The target is a DUF3572 domain-containing protein.

Target sequence: MPFSADRAEVLGLKALTWLAGNEELLPIFLGSSGASLSDLRDRVNDPEFLGAVLDFLLMDDSWVMAFCDHEGVPYPSLVEARATLPGGEQVHWT

Starting antibody Fv, with each chain numbered sequentially: VH: QVQLVETGGGLVQPGGSLRLSCEASEITISDYNMTWVRQAPGKGLEWVSLINARGRSVLSDSLKGRFTVSRDNSKNTMNLEMNSLRAGDTAVYYCARINSDVGFAIDVWGQGTTVTVSS VL: AIQLTQSPSSLSASVGDRVTITCQATHDVDDALNWYQQKPGKAPKLLIYDASNLHTGVPSRFSGSGFGTTFTFTISSLQPEDIATYFCHQNLALPWIFGPGTKVEIK

Co-folded model of the target and the binder:
Amino acid sequence: MPFSADRAEVLGLKALTWLAGNEELLPIFLGSSGASLSDLRDRVNDPEFLGAVLDFLLMDDSWVMAFCDHEGVPYPSLVEARATLPGGEQVHWT
Amino acid sequence: QVQLVETGGGLVQPGGSLRLSCEASEITISDYNMTWVRQAPGKGLEWVSLINARGRSVLSDSLKGRFTVSRDNSKNTMNLEMNSLRAGDTAVYYCARINSDVGFAIDVWGQGTTVTVSS
Amino acid sequence: AIQLTQSPSSLSASVGDRVTITCQATHDVDDALNWYQQKPGKAPKLLIYDASNLHTGVPSRFSGSGFGTTFTFTISSLQPEDIATYFCHQNLALPWIFGPGTKVEIK
Repeated sequence: MPFSADRAEVLGLKALTWLAGNEELLPIFLGSSGASLSDLRDRVNDPEFLGAVLDFLLMDDSWVMAFCDHEGVPYPSLVEARATLPGGEQVHWT
Repeated sequence: QVQLVETGGGLVQPGGSLRLSCEASEITISDYNMTWVRQAPGKGLEWVSLINARGRSVLSDSLKGRFTVSRDNSKNTMNLEMNSLRAGDTAVYYCARINSDVGFAIDVWGQGTTVTVSS
Repeated sequence: AIQLTQSPSSLSASVGDRVTITCQATHDVDDALNWYQQKPGKAPKLLIYDASNLHTGVPSRFSGSGFGTTFTFTISSLQPEDIATYFCHQNLALPWIFGPGTKVEIK
């Protein structure tokens, strides 16, 4: 069975929660994604936004490892979850 | 009028388990984000978990691995499974609705159900 | 996680007095700051959302203001039925945090 949308969205929500509490990474995410601070609340039900959170973490292996170690999940889980969320099945410029 | 009613509280020994249920009336629970919030005796409010309208859930870090939140759309209920209970879990547990029309604030609270963990 | 403090922790005031409660956040929460009233033995009740919006059915003597990290909650003319504990709540980001509460009494 493919990685389910349920599991991907849950991991995305956990990543958002972890990122929102990370004093070093949150400002970097907001600056690089163009997201506003209020998006953390307003887009909590938005799978595209959750995908953007995972895209951010996937930019750096150490960030992936820190989050996955925190959650107790295998490191490949983020890549699998990202692929399942909207916009993850194709990265047209890479 | 919209009502949320919690059931399933009671006295339990440390290490025990309980299942809380929240039944909603006058709304379809799956249309909303829903949350559990607890209040220890004489203490403030502590967020426990959220289940969003898409059915996905997150728990407070201190409770993950011990608690699970779920929703049964056919019964219009939200549930909180509590395992490996500790004295620090003693509290009134509130079921509550999150409403995007009022800034994602909690606009409906249940009456609460009391969980007491003691030997 | 975002921490909230409230001041004062308790207060006593006379009927008709103006009451002001302050909530401070350790991090910018924009206007994602709500206020709840809790009477003894009862569930909390939403009064103010998005820092300043009065929830439906809440008397106009209640108001809120603020943005970012500092927020105020005001009862313009305290009534006997306003005896309660008042909590601020940030819902910008999970985990949601509630302030420790301010107990309001009539002297």

Everything said here about structures and binding comes from computed predictions, not from measurements.

The first round, heavy Arg56→Lys/Gly103→Ser/Phe104→Tyr, was predicted to be beneficial and became the baseline. In CDR-H2, lysine kept arginine's salt bridges to the target's Asp6 and Glu9 and still lay against Val10. In CDR-H3, tyrosine covered the target's Arg41 and Asp42 as phenylalanine had, while serine lost glycine's backbone hydrogen bond to Arg41. Heavy Asn52 gained a hydrogen bond to the backbone of target Val44. No single swap could take the credit.

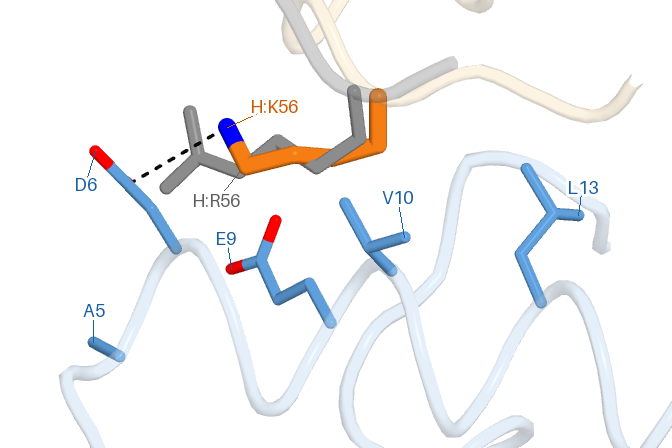
Heavy Arg56→Lys near target Asp6, Glu9 and Val10, with the old side chain in gray, the new one in orange and target residues in blue. Dashes in these pictures mark polar contacts in a single prediction; the text counts only contacts that most of the models share.

Light Leu94→Phe, in CDR-L3, was computed to be unfavorable. Both side chains rested against the target's Thr17, so the ring found no new partner, and heavy Asp61 lost its hydrogen bond to target His70. A rigid aromatic may have fitted this helix surface less well than leucine.

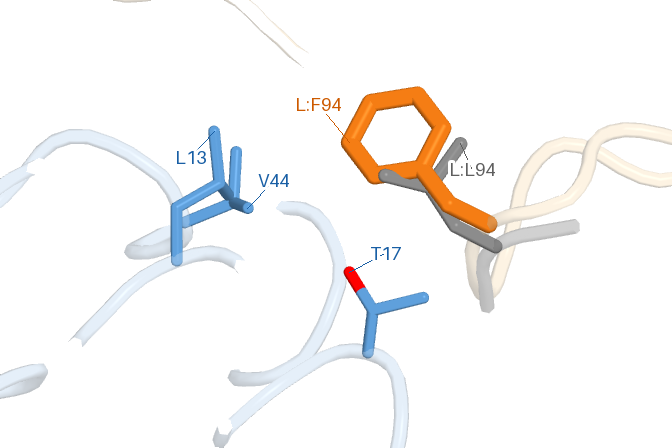
Light Leu94→Phe with target Leu13, Thr17 and Val44.

For heavy Asn52→Thr/Ala53→Leu/Arg54→Ile, the predicted effect was strongly negative. The complex could not be modelled reliably, so there were no new contacts to read. In the baseline, heavy Arg54 formed a salt bridge with the target's Glu9 and lay along Asn45 and Pro47. Isoleucine cannot supply that charge, which made it a plausible culprit, though its CDR-H2 neighbors had changed too.

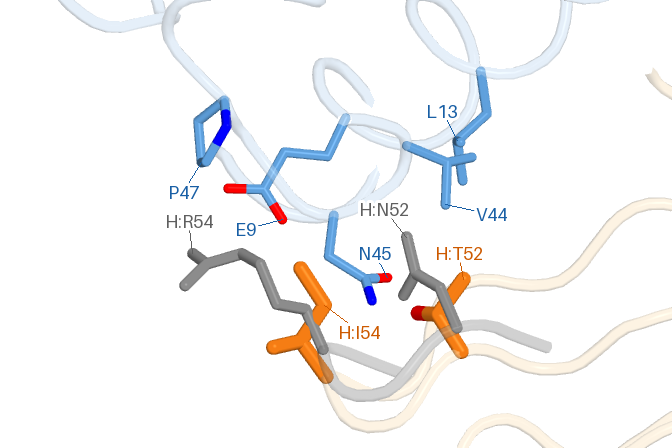
Heavy Arg54→Ile and Asn52→Thr with target Glu9, Val44, Asn45 and Pro47.

Heavy Tyr104→Arg was predicted to be strongly deleterious. Arginine stayed against the target's Arg41 and Asp42 and even added hydrogen bonds to their backbone. Elsewhere, heavy Asn52, Lys56 and Asp61 lost their polar links to target Val44, Glu9 and His70, respectively. A positive charge beside target Arg41 may have been costly, and the new hydrogen bonds evidently did not compensate.

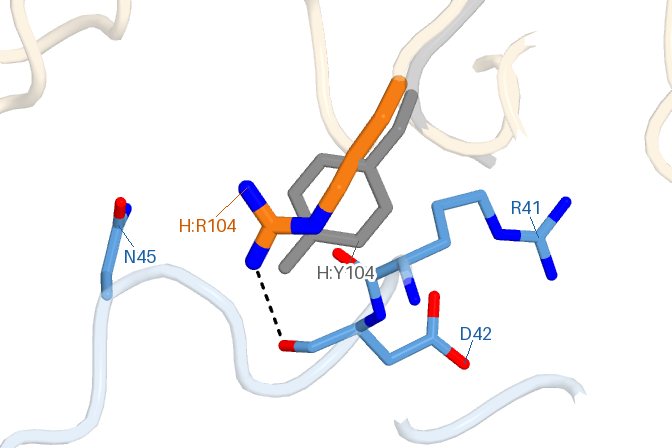
Heavy Tyr104→Arg with target Arg41, Asp42 and Asn45.

The next round, heavy Lys56→Asn, had a negative predicted effect. Asparagine hydrogen-bonded to the target's Glu9 and still touched Val10, but both salt bridges disappeared, along with all contact to Asp6. This acidic stretch of helix appeared to prefer a long, positively charged side chain to a short neutral one.

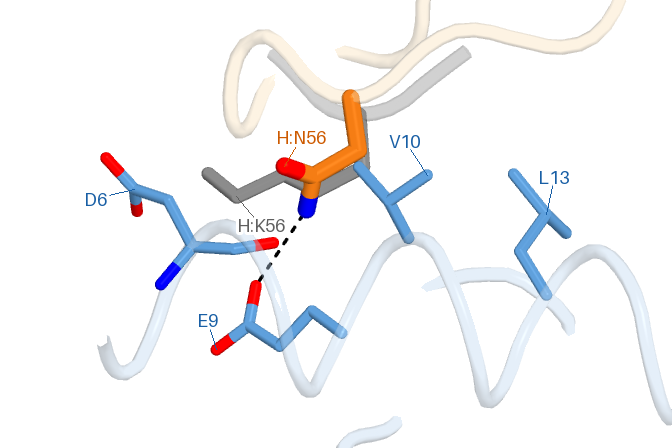
Heavy Lys56→Asn with target Asp6, Glu9, Val10 and Leu13.

Heavy Asn33→Thr/Ala53→Leu with light Leu92→Ile was computed to be unfavorable. Locally, the swaps looked reasonable: threonine preserved the CDR-H1 hydrogen bond to the target's Asn45, leucine made closer contact with Asn45 than alanine had, and isoleucine added target Ser38 to its contacts. However, heavy Asn52 switched its hydrogen bond from target Val44 to Glu9, and heavy Lys56 lost its salt bridge to Glu9. The contacts did not identify which swap was responsible.

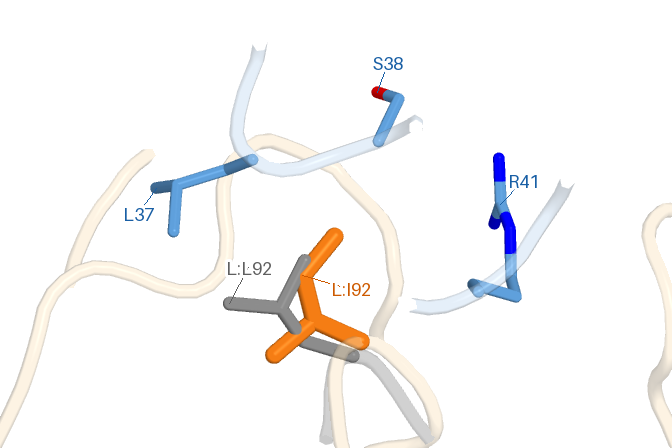
Light Leu92→Ile with target Leu37, Ser38 and Arg41.

Heavy Asn52→Thr with light Trp96→Tyr was predicted to be beneficial, and both swaps entered the baseline. Threonine hydrogen-bonded to the target's Asn45, where asparagine had bonded to the Val44 backbone. The backbone of heavy Arg54 also engaged Asn45, while heavy Asn33 let go of it. Neither aromatic at light 96 touched the target consistently, so any contribution there was probably indirect. Heavy Lys56 lost its Glu9 salt bridge here too, so that loss alone did not condemn a design.

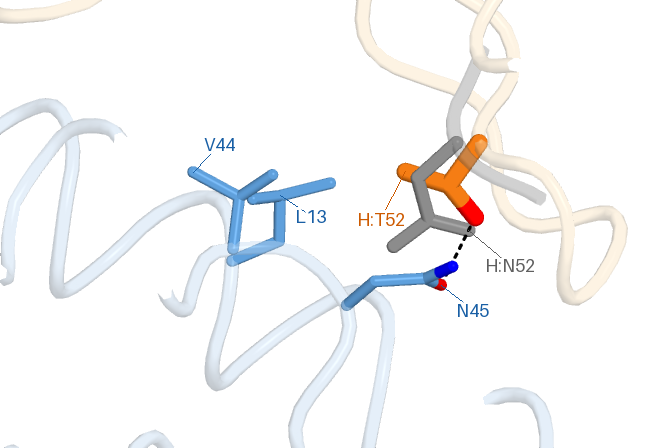
Heavy Asn52→Thr with target Leu13, Val44 and Asn45.

The predicted effect of light Leu94→His was strongly negative. Leucine had rested on the target's Thr17, whereas the histidine variant yielded no trustworthy binding arrangement. Taken with the phenylalanine result, this suggested that rings suited the spot poorly, and perhaps that polarity made matters worse.

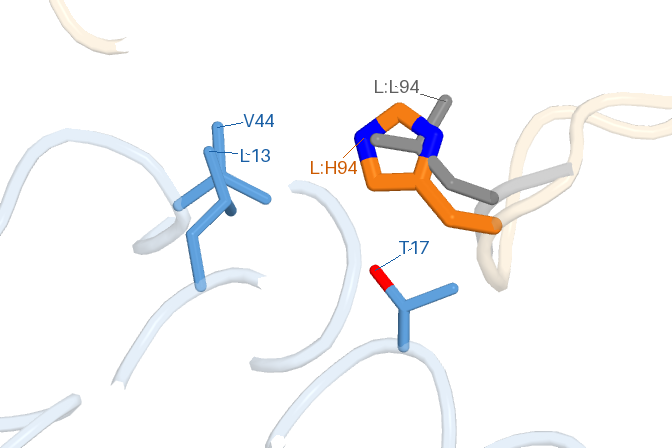
Light Leu94→His, laid onto the earlier design's pose, with target Leu13, Thr17 and Val44.

On its own, light Leu92→Ile was computed to be favorable and was carried forward. This CDR-L3 residue kept its contact with the target's Leu37 and its backbone-to-backbone hydrogen bond with Arg41, and it now touched Ser38 as well. Moving the branch closer to the backbone apparently gave a better fit against this helix. The same swap had appeared in an unfavorable combination earlier, a reminder that a group's result need not apply to each member.

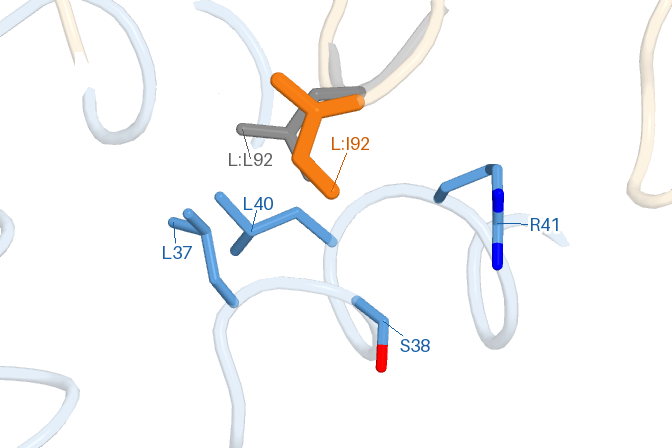
Light Leu92→Ile with target Leu37, Ser38, Leu40 and Arg41.

Next door, light Ala93→Trp was predicted to be strongly deleterious. Alanine had only grazed the target's Ala20, while tryptophan spread over Ala20, Gly21 and Leu26. Some contacts were gained elsewhere, but light Ile92 lost its backbone hydrogen bond to target Arg41. The bulky ring may have displaced CDR-L3, buying extra surface at the expense of a well-placed anchor.

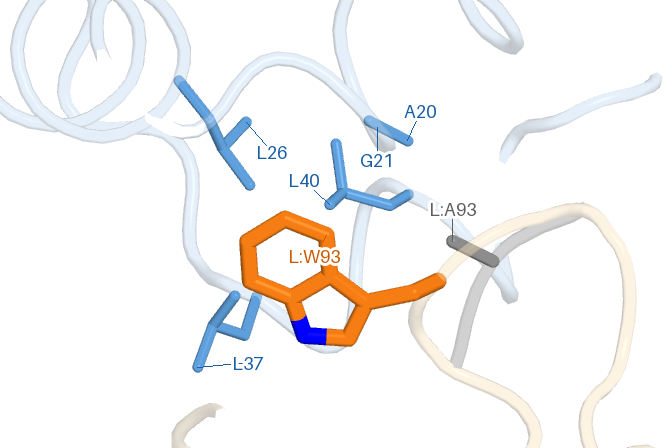
Light Ala93→Trp with target Ala20, Gly21, Leu26, Leu37 and Leu40.

Heavy Arg54→Phe/Tyr104→Phe with light Asp28→Glu was computed to be very unfavorable. Phenylalanine at heavy 54 still touched the target's Asn45, but arginine's Glu9 salt bridge, Pro47 contact and backbone hydrogen bond to Asn45 were gone. Heavy 104 kept its contacts, while light Glu28, in CDR-L1, largely drew away from target Leu37. Heavy Lys56 regained its bridge to Glu9 without rescuing the design. Losing the arginine was again the likeliest cause, although it was not isolated.

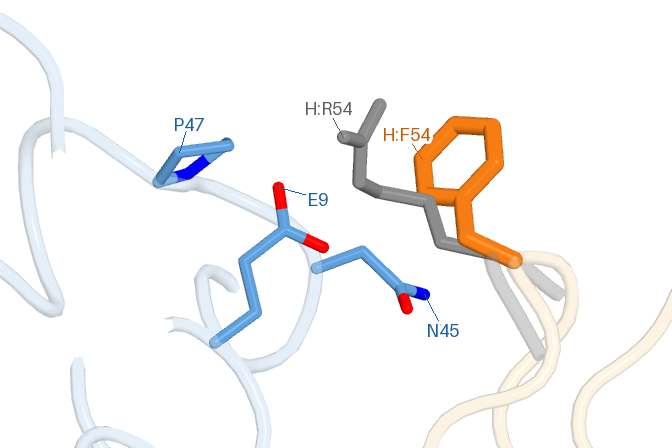
Heavy Arg54→Phe with target Glu9, Asn45 and Pro47.

Heavy Ser103→Gly, a return to the starting residue, was predicted to be neutral, so serine stayed. Glycine restored the backbone hydrogen bond to the target's Arg41, which serine had only brushed. Either small residue seemed acceptable, hinting that the first round's gain had come from its other swaps.

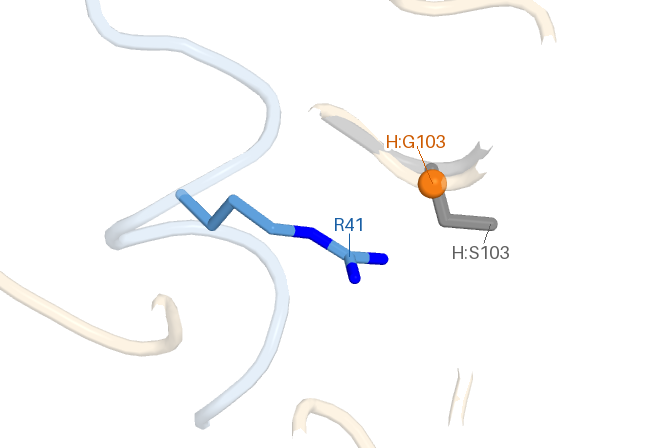
Heavy Ser103→Gly with target Arg41.

Heavy Tyr104→Gln with light Ala32→Gly also came out as neutral in the prediction and was not kept. Glutamine remained against the target's Arg41 but lost tyrosine's contact with Asp42. Light 32, in CDR-L1, was at the fringe of Arg41 before and after. Unless the swaps offset each other, heavy 104 did not strictly need a ring, which fitted the idea that charge had been arginine's problem there.

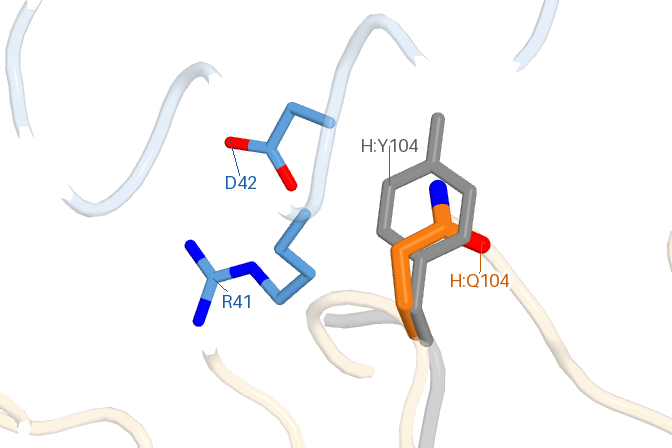
Heavy Tyr104→Gln with target Arg41 and Asp42.

For heavy Lys56→His with light Leu94→Glu, the predicted effect was strongly negative. Histidine still lay against the target's Asp6, Glu9 and Val10 and hydrogen-bonded to Glu9, but the Asp6 salt bridge vanished. Light 94 was only marginally in contact with target Thr17, as leucine or as glutamate. Heavy Arg54 also lost its close fit against target Glu9 and Pro47. Either swap could have hurt, since one removed a dependable positive charge and the other made a hydrophobic position acidic.

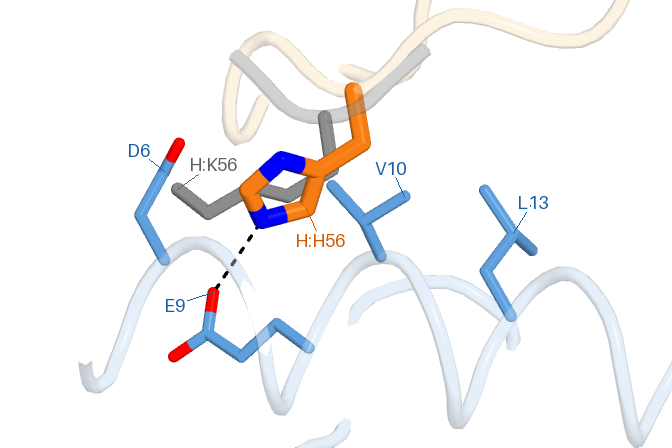
Heavy Lys56→His with target Asp6, Glu9, Val10 and Leu13.

Light Asn91→Gln, in CDR-L3, was computed to be very unfavorable. The additional methylene turned a glancing contact with the target's Arg41 into a closer one, and no other contact changed. The contacts did not explain so large a drop, though the short asparagine may have mattered to the loop's own shape.

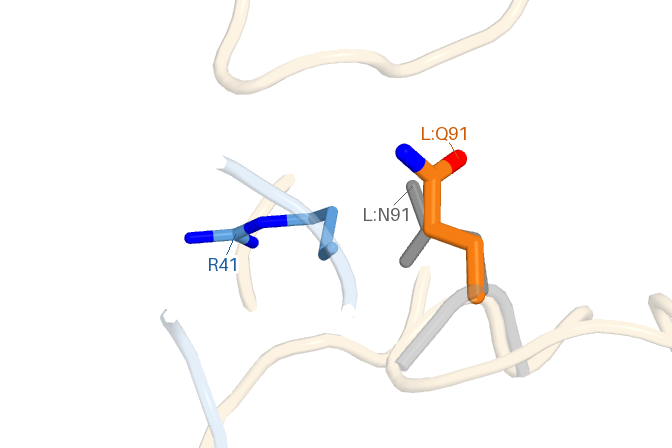
Light Asn91→Gln with target Arg41.

Heavy Ser103→Gln with light Asn91→Gln was likewise predicted to be strongly deleterious. Both positions stayed at the edge of the target's Arg41, so the contacts again offered no explanation. The light-chain swap had done comparable damage alone, which left the effect of glutamine at heavy 103 unclear.

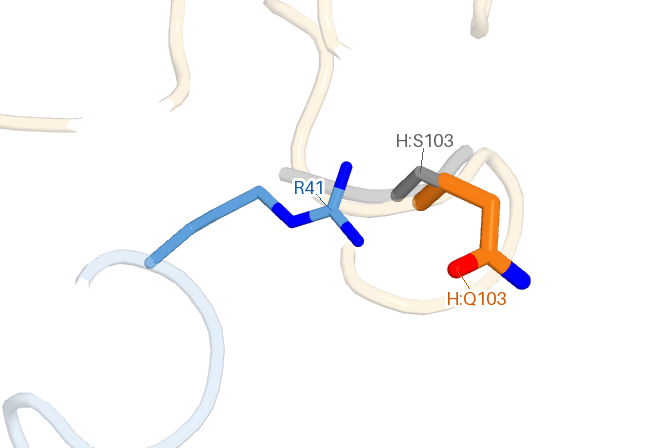
Heavy Ser103→Gln with target Arg41.

Heavy Ser57→Glu was predicted to be neutral and left the baseline unchanged. In CDR-H2, serine had skimmed the target's Val10 and Leu13, and glutamate skimmed only Val10. The side chain probably faced mostly solvent, where a new charge would make little difference.

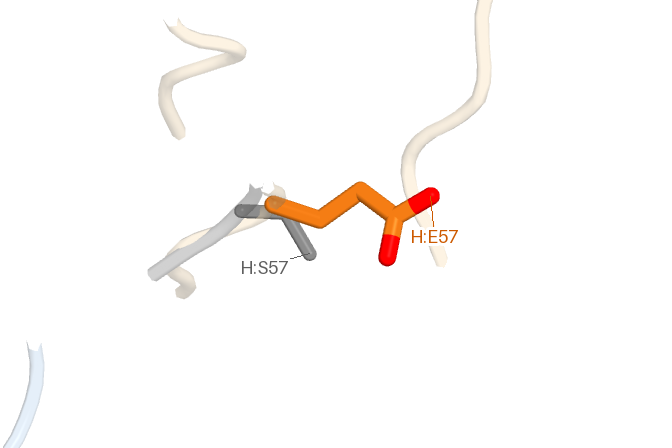
Heavy Ser57→Glu, with no target residue close enough to be drawn.

The predicted effect of heavy Val58→Leu was positive, and the swap was kept. Valine had touched the target's Leu13, and the longer leucine reached Lys14 as well. Heavy Lys56 also settled against Leu13. A modest hydrophobic extension in CDR-H2 seemed to cover this helix face more fully, plausibly using the aliphatic part of the target's lysine.

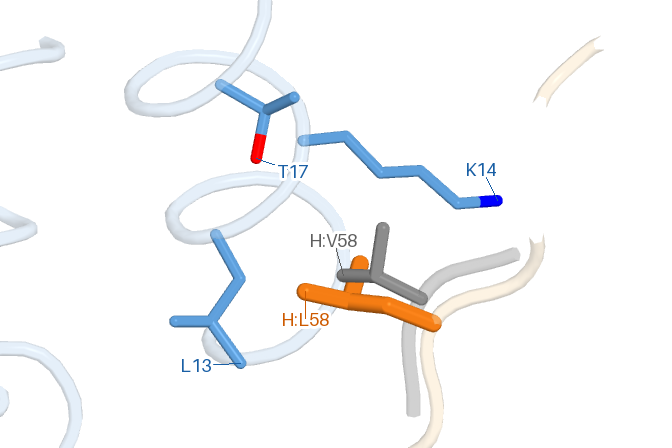
Heavy Val58→Leu with target Leu13, Lys14 and Thr17.

That design was the best overall. It carried heavy Asn52→Thr/Arg56→Lys/Val58→Leu/Gly103→Ser/Phe104→Tyr and light Leu92→Ile/Trp96→Tyr, and it was computed to be far more favorable than the start, with a confidently modelled interface.

Final sequence: VH: QVQLVETGGGLVQPGGSLRLSCEASEITISDYNMTWVRQAPGKGLEWVSLITARGKSLLSDSLKGRFTVSRDNSKNTMNLEMNSLRAGDTAVYYCARINSDVSYAIDVWGQGTTVTVSS VL: AIQLTQSPSSLSASVGDRVTITCQATHDVDDALNWYQQKPGKAPKLLIYDASNLHTGVPSRFSGSGFGTTFTFTISSLQPEDIATYFCHQNIALPYIFGPGTKVEIK

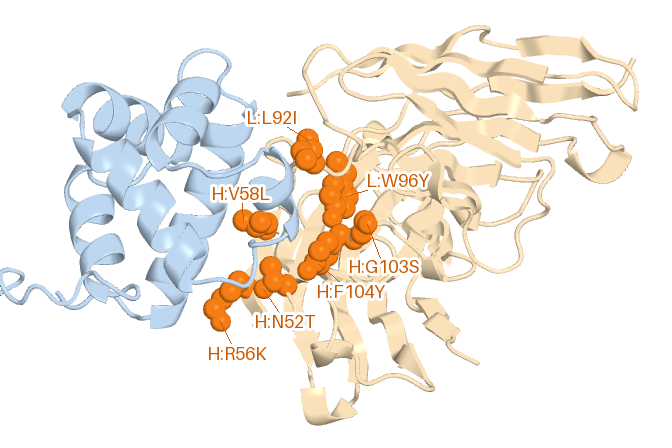
The whole final complex, with the target in pale blue, the binder in pale orange and side chains that differ from the start as orange spheres.

The predictions favored a CDR-H2 that met the target's acidic Asp6 and Glu9 with long, positively charged side chains, here heavy Lys56 and Arg54. Beside them, they favored leucine at heavy 58 over target Leu13 and Lys14. Target Asn45 served as a hydrogen-bonding hub, held in the final model by heavy Asn33 and the backbone of heavy Ala53 and Arg54.

Around target Arg41, the favored arrangement was isoleucine at light 92, with its backbone hydrogen bond intact and its side chain against target Leu37 and Ser38, plus a small residue at heavy 103 and an uncharged one at heavy 104. The salt bridges from light Asp50 to target Arg41 and from heavy Lys64 to target Glu71 were present in both the starting and final models, as was the hydrogen bond from light His27 to target Glu23, but none was tested directly.

The predictions argued against removing the positive charge at heavy 56, and probably at heavy 54, or adding one at heavy 104. They also argued against enlarging light Asn91 or Ala93 and against putting a ring in place of light Leu94. Extra contact alone was a poor guide: the single swaps that were predicted to help were small aliphatic adjustments that left the existing polar anchors in place.